Interviewer: The target is a lipocalin-like domain-containing protein from Spirosomataceae, possibly just one domain of it. Its sequence is: MTNRTNYCRTQLLMFVTLTLLSVACQKNEPELPLADQILGSYTVTSYKSGNASVNLPATTTTGITVTAKITSTKVTEDVASFTFIFTQTKSGIASSSNSKLENVSLKKGSNGAIEGSIGMDGISWQNNQLTLTFGDADPAKVLTIYGKKD

The starting design, an 80-residue minibinder, is: MSKEEMIKKFKEKFEKLLDESADDLEFIAEEDEDGKYYITVRKKNDPDNSFFTYFEEFDKDPKLSFFVKFFYYIFLKRKR

A model of the two together, with the target as the first chain:
């Protein structure tokens, strides 16, 4: 029956057309602004200075637990601020401190990572992982903090 | 040992670890529930950024020495 053959060819063309339209639409979808991509809260998994590194959370031999977080906030589509929060706790004794990188201009780097710098400080972001660098003229005093998106 | 002696010894070790003066910092010795002394370190003009450590622990554990350096550089030294 010729109708059966024509019906199969029509269905194939329709499927191919729909597939091509779907691919084209996906290729034209706008990317979120850089600040929106990195926006949110991060749990710090480690930090380093020079050749030394420490994994967090950590508990000392006297029972002080150390944790840290990074919060990214949006300033504009291409500018973000970052707050690094460090917390110690033991049995009703607590302290907390924070340090900020404000108004960091963001751009895409060569590997597709989001990067930014202000003065000697900087950030790098890829795959929901944030690296925060507090720079110094002395390389031994440069501090690097690694965070994973919550 | 008195609180004053603890603070003096802590500050000397702290300055040696960092190779810097700590005269702009406050050091507060307090007793915990078990009678052990801990030292809180903060800036005189920014008391909301502080850390604490136990006196005996501080310079005997390389991880704690690293925490002390890290905290100092990030929260107490940084400005500019």
């Amino acid at each position: 029956m010729t109708n059966r053959t024509n019906y199969c060819r029509t269905q194939l063309l329709m499927f191919v057309t729909l597939t091509l339209l779907s691919v084209a639409c996906q290729k034209n979808e706008p990317e979120l602004p850089l600040a929106d991509q990195i926006l949110g809260s991060y749990t710090v998994t480690s930090y380093k200075s020079g050749n030394a590194s420490v994994n967090l959370p950590a508990t000392t031999t006297t029972g002080i637990t150390v944790t840290a977080k990074i919060t990214s906030t949006k300033v504009t589509e291409d500018v973000a601020s970052f707050t690094f929060i460090f917390t110690q706790t033991k049995s009703g004794i607590a302290s907390s401190s924070n340090s900020k990188l404000e108004n960091v201009s963001l751009k895409k780097g060569s590997n597709g990572a989001i990067e930014g710098s202000i003065g000697m400080d900087g950030i790098s972001w890829q795959n929901n992982q944030l690296t925060l660098t507090f720079g110094d003229a002395d390389p031994a005093k440069v501090l690097t903090i690694y965070g994973k998106k919550d | 040992m008195s609180k004053e002696e603890m603070i003096k010894k802590f500050k000397e070790k702290f300055e040696k670890l960092l190779d810097e003066s700590a005269d702009d910092l406050e050091f507060i010795a307090e007793e915990d529930e078990d009678g052990k002394y801990y030292i809180t370190v903060r800036k005189k003009n920014d008391p909301d950024n502080s850390f604490f450590t136990y006196f005996e622990e501080f310079d005997k554990d390389p991880k704690l020495s690293f925490f002390v350096k890290f905290f100092y550089y990030i929260f107490l030294k940084r400005k500019r």

Where does it sit?

Designer: Mostly against the target's strands. The binder's second helix covers a hydrophobic patch around the target's Y47, F84, F86 and L143, while its third strand lies by the target's Q88 and S95. All structures and outcomes here are model predictions, and experiments might show something different.

Interviewer: Each variant changes the binder and is compared with the incumbent, the best design so far. Take F66I with F75R, in the second helix. F66 covers the target's Y47 to S49 and A52 to V54; F75 touches its F84, F86 and S97 to S99. Does this undermine what the starting design does well?

Designer: Yes, it is predicted to. I66 keeps only the target's Y47 and V54, and R75 only S97. Arginine probably suits that aromatic patch poorly, though the pair doesn't separate the changes.

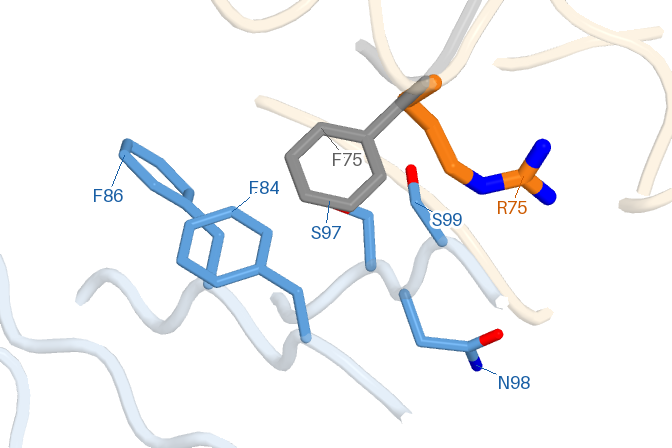
F75R beside the target's F84, F86 and S97 to S99, with the old side chain gray, the new one orange and target residues blue. In every panel, a dashed line is a polar contact in that particular model; a bond that most other predictions lack is treated as absent in the text.

Interviewer: Consider F52L with L64F. F52, on the third strand, touches the target's I64, Q88, K90 and I93 to S95; helical L64 touches its T60. Can you tell me whether this damages the interface?

Designer: No damage is predicted; binding likely holds. L52 keeps the target's I64, I93 and S95 and the backbone hydrogen bond to Q88, while F64 makes no lasting contact. New hydrogen bonds from the binder's S50 and F51 may compensate.

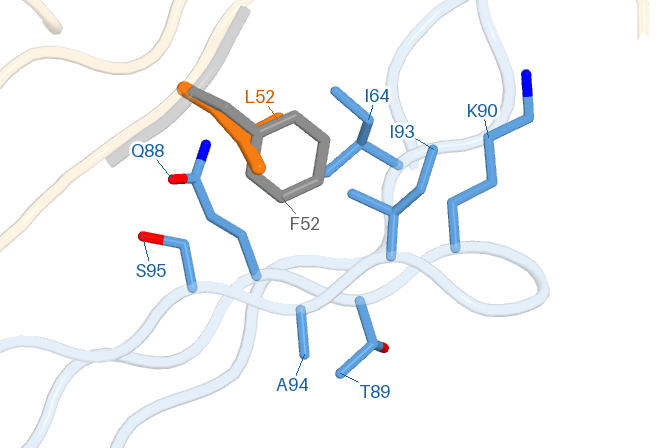
F52L near the target's I64, Q88, I93 and S95.

Interviewer: The binder's I74 rests against the target's F84, F134 and L143. Is binding lower or higher after I74T?

Designer: Neither; predicted binding is essentially the same. Threonine loses the target's F134 but keeps F84 and L143, perhaps because its branched shape resembles isoleucine's.

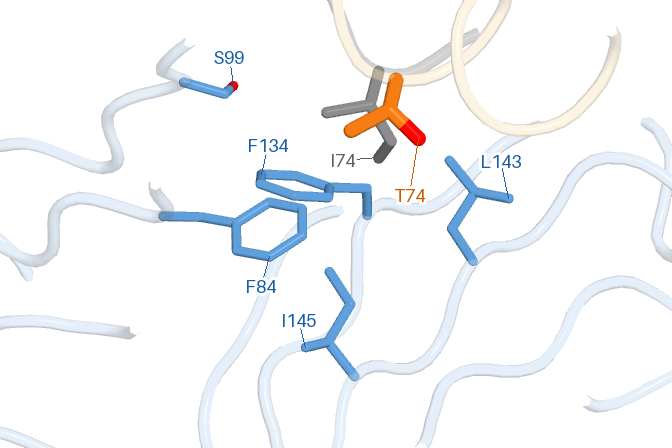
I74T near the target's F84, F134 and L143.

Interviewer: Now F51N with E57L. Strand residue F51 grazes the target's Q88 and S95, and loop residue E57 touches its T62. Is this likely to make the binder stickier?

Designer: No, it is predicted to be far less sticky. The pose shifts. N51 makes a backbone hydrogen bond to the target's S97, L57 loses contact, and the binder's D32 loses its salt bridge to the target's K90. Either change could be unsettling the strand's alignment.

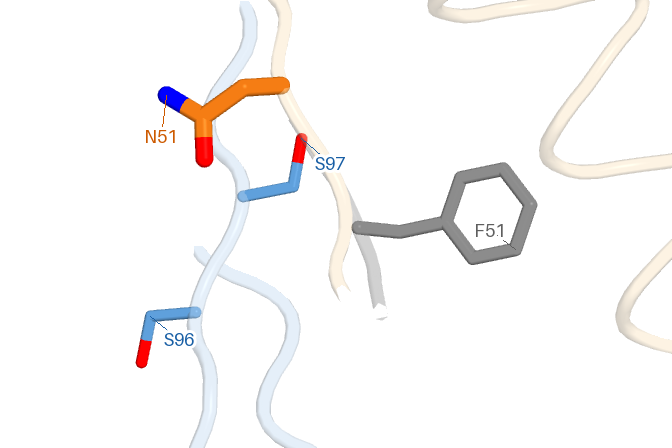
F51N near the target's S96 and S97, with the old binder laid onto the new pose.

Interviewer: What about L64A with F70L? L64 touches the target's T60, and F70 sits against its Y47, F84, F86 and L143. Does this undermine the incumbent?

Designer: No, the prediction is that it builds on it, and this variant becomes the incumbent. A64 still touches the target's T60, and L70 keeps Y47 and F86. The binder's S50 gains a hydrogen bond to the target's S95, and its E56 reaches T62. Smaller hydrophobic side chains may let the helix settle better, but neither change can be credited alone.

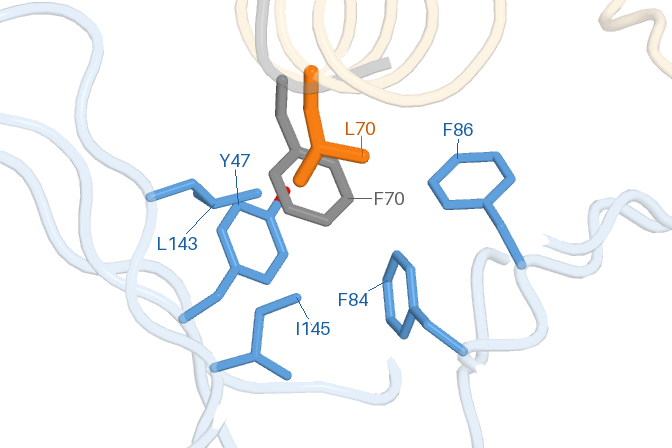
F70L near the target's Y47, F84, F86 and L143.

Interviewer: Take Y54E with F67L. Loop residue Y54 touches the target's T62 and I64 and hydrogen-bonds to K90; helical F67 spans its Y47, V54, L56, A58, T60 and V66. Does this damage the interface?

Designer: Yes, predicted binding suffers greatly. E54 keeps only the target's T62, L67 only Y47, and nearby loop hydrogen bonds disappear. Removing both rings probably uncovers too much hydrophobic surface, though their shares are unknown.

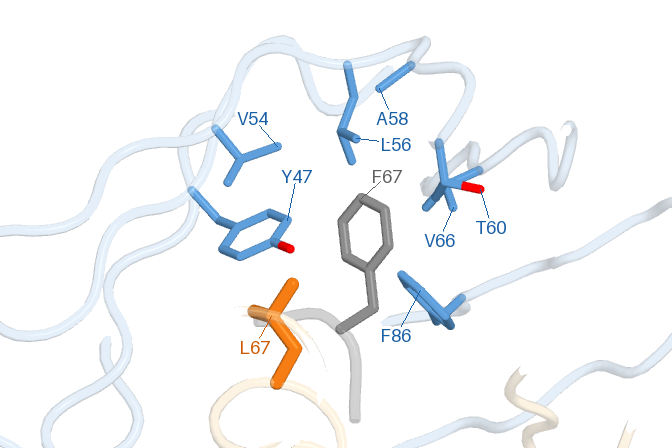
F67L near the target's Y47, V54, L56, A58 and V66.

Interviewer: The binder's F52 lies along the target's I64, Q88 to K90 and I93 to S95. Is binding lower or higher after F52I?

Designer: Essentially the same, in the model. Isoleucine keeps the target's I64, Q88, I93 and S95, plus the backbone hydrogen bond. Together with the leucine variant, this suggests a medium hydrophobic side chain suffices.

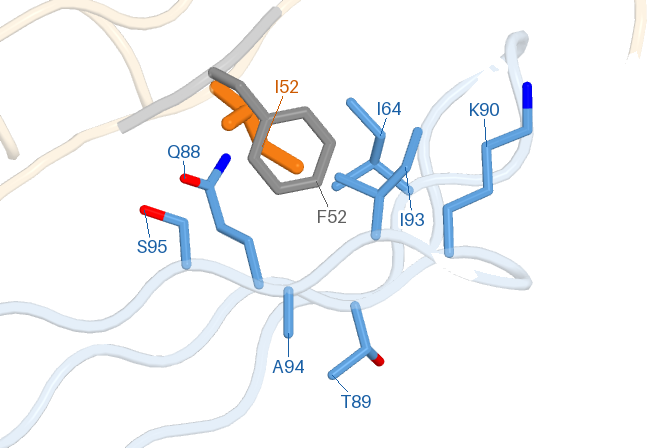
F52I near the target's I64, Q88, I93 and S95.

Interviewer: The binder's L70 touches the target's Y47 and F86. Is L70R likely to make it stickier?

Designer: No, likely less sticky. Arginine trades those contacts for a hydrogen bond to the target's S49, and the binder's E20 loses its salt bridge to the target's K141. A charged group seems a poor substitute for hydrophobic contact with those rings.

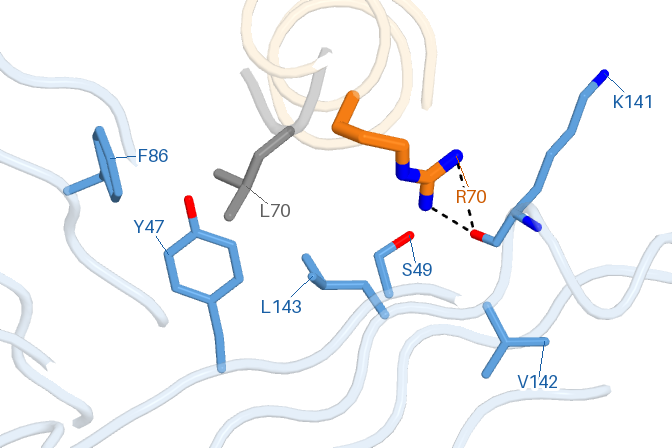
L70R near the target's Y47, S49, F86 and K141.

Interviewer: The binder's F75 reaches the target's F84, F86 and S97 to S99. Does F75L undermine the incumbent?

Designer: Yes, according to the prediction. Leucine holds none of those contacts steadily. Hydrophobicity alone seems insufficient; the ring's reach and flat face probably matter.

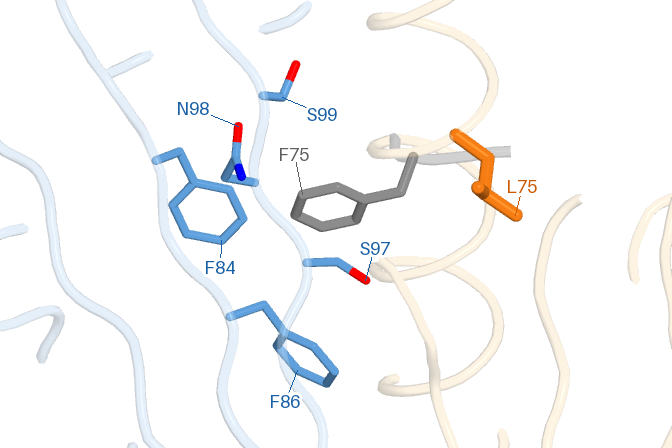
F75L near the target's F84, F86 and S97 to S99.

Interviewer: Y38, on the binder's second strand, leans against the target's I93. Would Y38H damage the interface?

Designer: No, binding likely holds. Histidine loses that contact, and the salt bridge to the target's K90 goes, while the binder's K77 gains one with the target's D136. The tyrosine's contact looks peripheral.

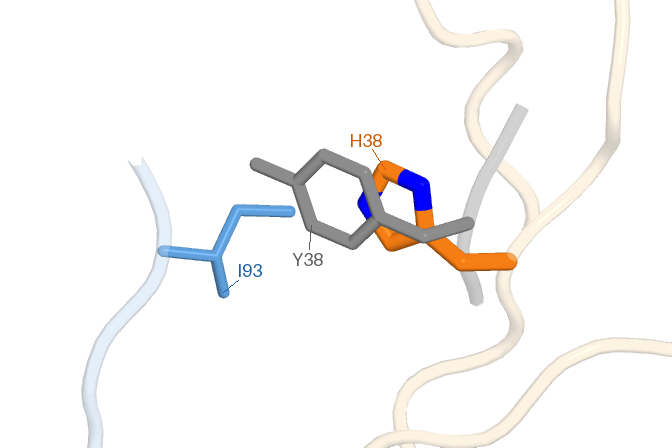
Y38H beside the target's I93.

Interviewer: K63, in the binder's second helix, only brushes the target's T59. Is binding lower or higher after K63I?

Designer: Predicted binding is higher, so this becomes the incumbent, retaining L64A and F70L. Isoleucine lightly touches the target's A58, T59 and T60. The binder's F67 gains the target's F86 but loses T60, and its Y54 loses the hydrogen bond to K90. A nonpolar side chain may suit those methyl-bearing residues, but the contacts don't fully explain the gain.

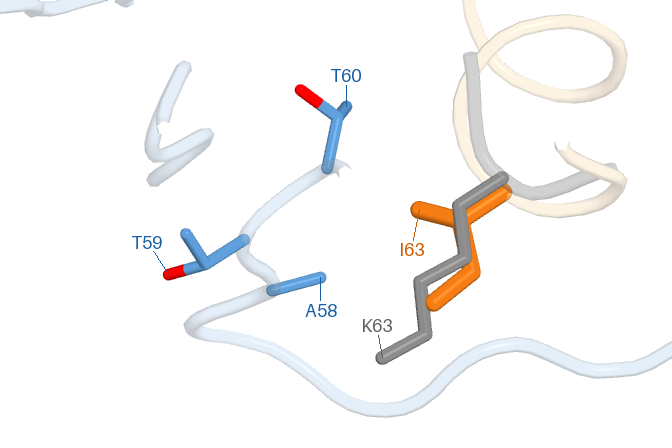
K63I near the target's A58, T59 and T60.

Interviewer: Consider D19G in a loop with K69R in the second helix. Neither original residue stays in touch with the target. Is the binder likely to get stickier?

Designer: No, it is expected to be less sticky. Neither replacement makes lasting contact either, so the contacts don't explain it. Glycine might loosen the loop, but that is speculation.

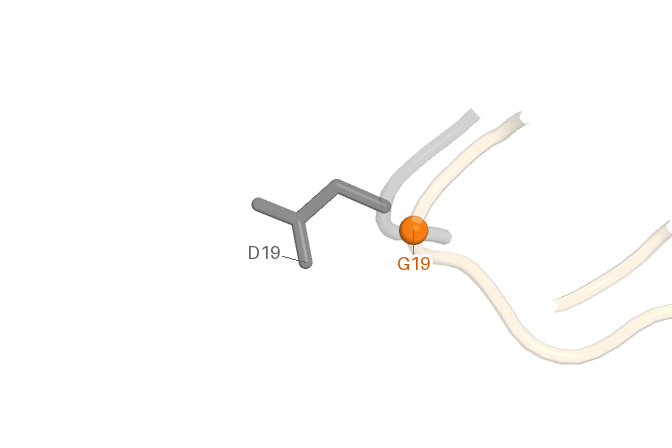
D19G, with no target residue close enough to be drawn.

Interviewer: T53, on the binder's third strand, just grazes the target's I64. Does T53R undermine the incumbent?

Designer: Yes, severely, in the prediction. Arginine hydrogen-bonds to the target's Q88, but the binder's E56 loses contact with T62, E57 its hydrogen bond to T61, and E20 its salt bridge to K141. A long, charged side chain may disturb how the strand and following loop sit.

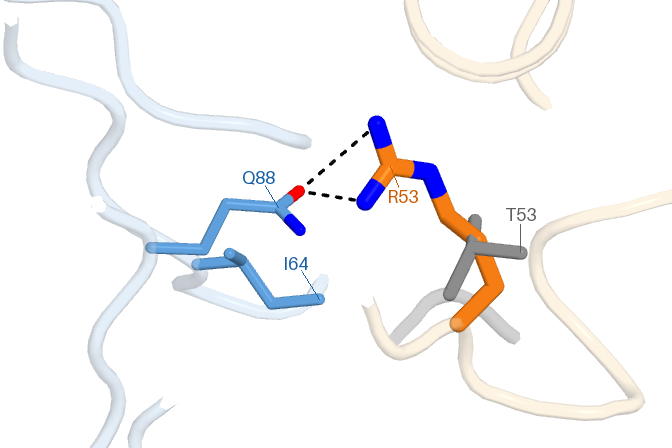
T53R near the target's I64 and Q88.

Interviewer: Back to the binder's F75, against the target's F84, F86 and S97 to S99. Does F75V damage the interface?

Designer: Yes, binding likely suffers. Valine touches only the target's S97. Like leucine and arginine, it misses F84 and F86, which supports the idea that the ring's reach matters.

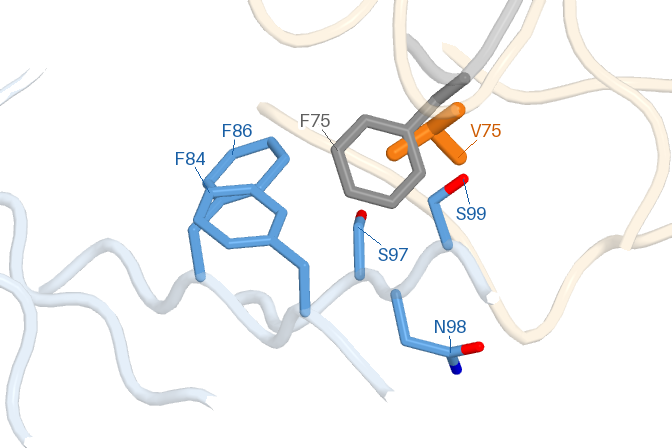
F75V near the target's F84, F86 and S97 to S99.

Interviewer: Take F66S with R80Q. F66 covers the target's Y47 to S49, A52 and V54, while terminal R80 has no settled partner. Is binding lower or higher?

Designer: Neither; it is computed to be about the same. S66 touches and hydrogen-bonds to the target's Y47, and Q80 skims S99 and K100. The binder's D19 gains a salt bridge to the target's K141 as its D32 loses the one to K90. The gains may offset the losses.

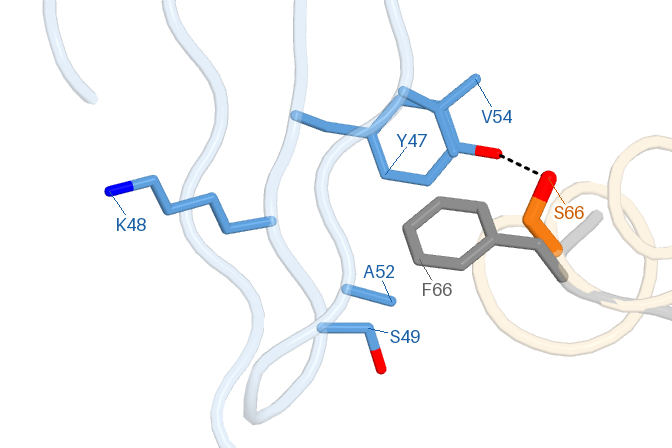
F66S near the target's Y47 to S49, A52 and V54.

Interviewer: Now N49Q with F51M. Loop residue N49 touches the target's S97 and hydrogen-bonds to the backbone of N98; F51 brushes its Q88 and S95. Is this likely to be stickier?

Designer: No, likely less sticky. Q49 keeps the hydrogen bond but loses the target's S97, and M51 rests against Q88. Both variants replacing F51 fare worse, so it may support the strand, though neither isolates it.

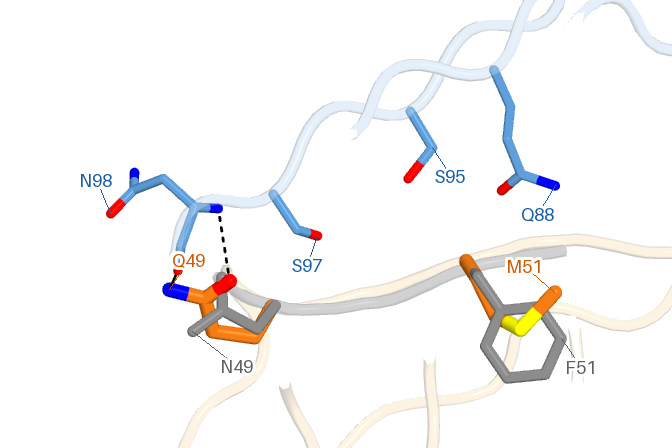
N49Q and F51M near the target's Q88, S95, S97 and N98.

Interviewer: And F66S alone, replacing the ring over the target's Y47 to S49, A52 and V54? Does it undermine the incumbent?

Designer: No, it is predicted to keep pace. Serine again hydrogen-bonds to the target's Y47, and the binder's F67 regains the target's T60. Despite its many neighbors, this ring appears replaceable.

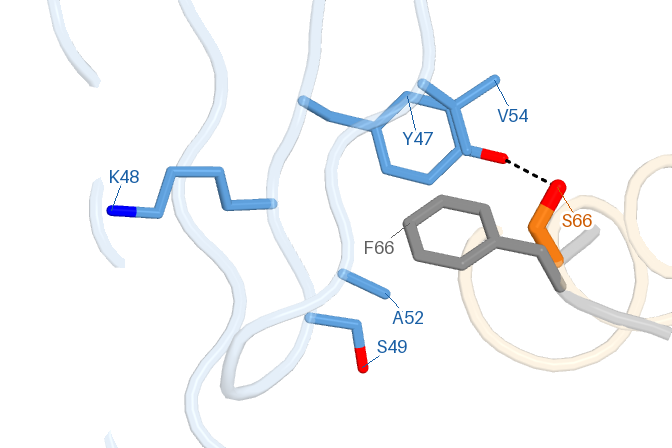
F66S alone near the target's Y47 to S49, A52 and V54.

Interviewer: Which design comes out best overall?

Designer: The one carrying K63I, L64A and F70L. It is predicted to bind far better than the start, with a confidently modelled interface. Its sequence is: MSKEEMIKKFKEKFEKLLDESADDLEFIAEEDEDGKYYITVRKKNDPDNSFFTYFEEFDKDPIASFFVKLFYYIFLKRKR

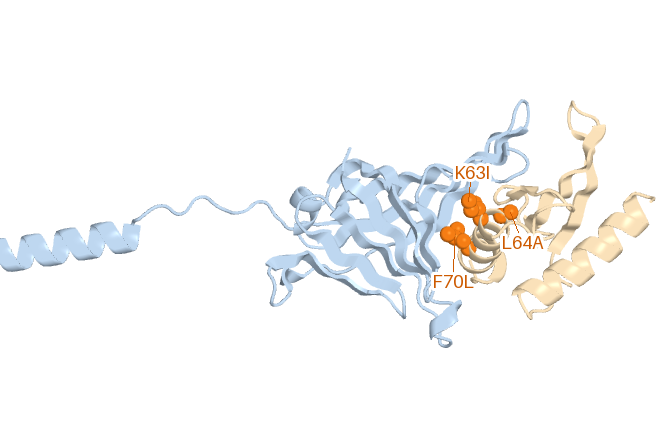
The whole final complex, with the target pale blue, the binder pale orange and side chains that differ from the start as orange spheres.

Interviewer: So what does this target want from a binder?

Designer: The predictions favor a hydrophobic helix face over the target's Y47, F84, F86 and L143. On the binder, that means phenylalanine at 75, leucine at 70 alongside alanine at 64, and isoleucine at 63. They also favor keeping F67 and Y54, although those are only changed together. Binder position 52 accepts phenylalanine, leucine or isoleucine, with its backbone bonded to the target's Q88, and positions 38, 66 and 74 tolerate smaller, polar residues.

They disfavor arginine at binder positions 53 and 70, smaller side chains at 75 and, less certainly, replacing F51. A new hydrogen bond is not expected to pay for lost hydrophobic contact at 70, or for loosening the binder's loop from the target's T61 and T62.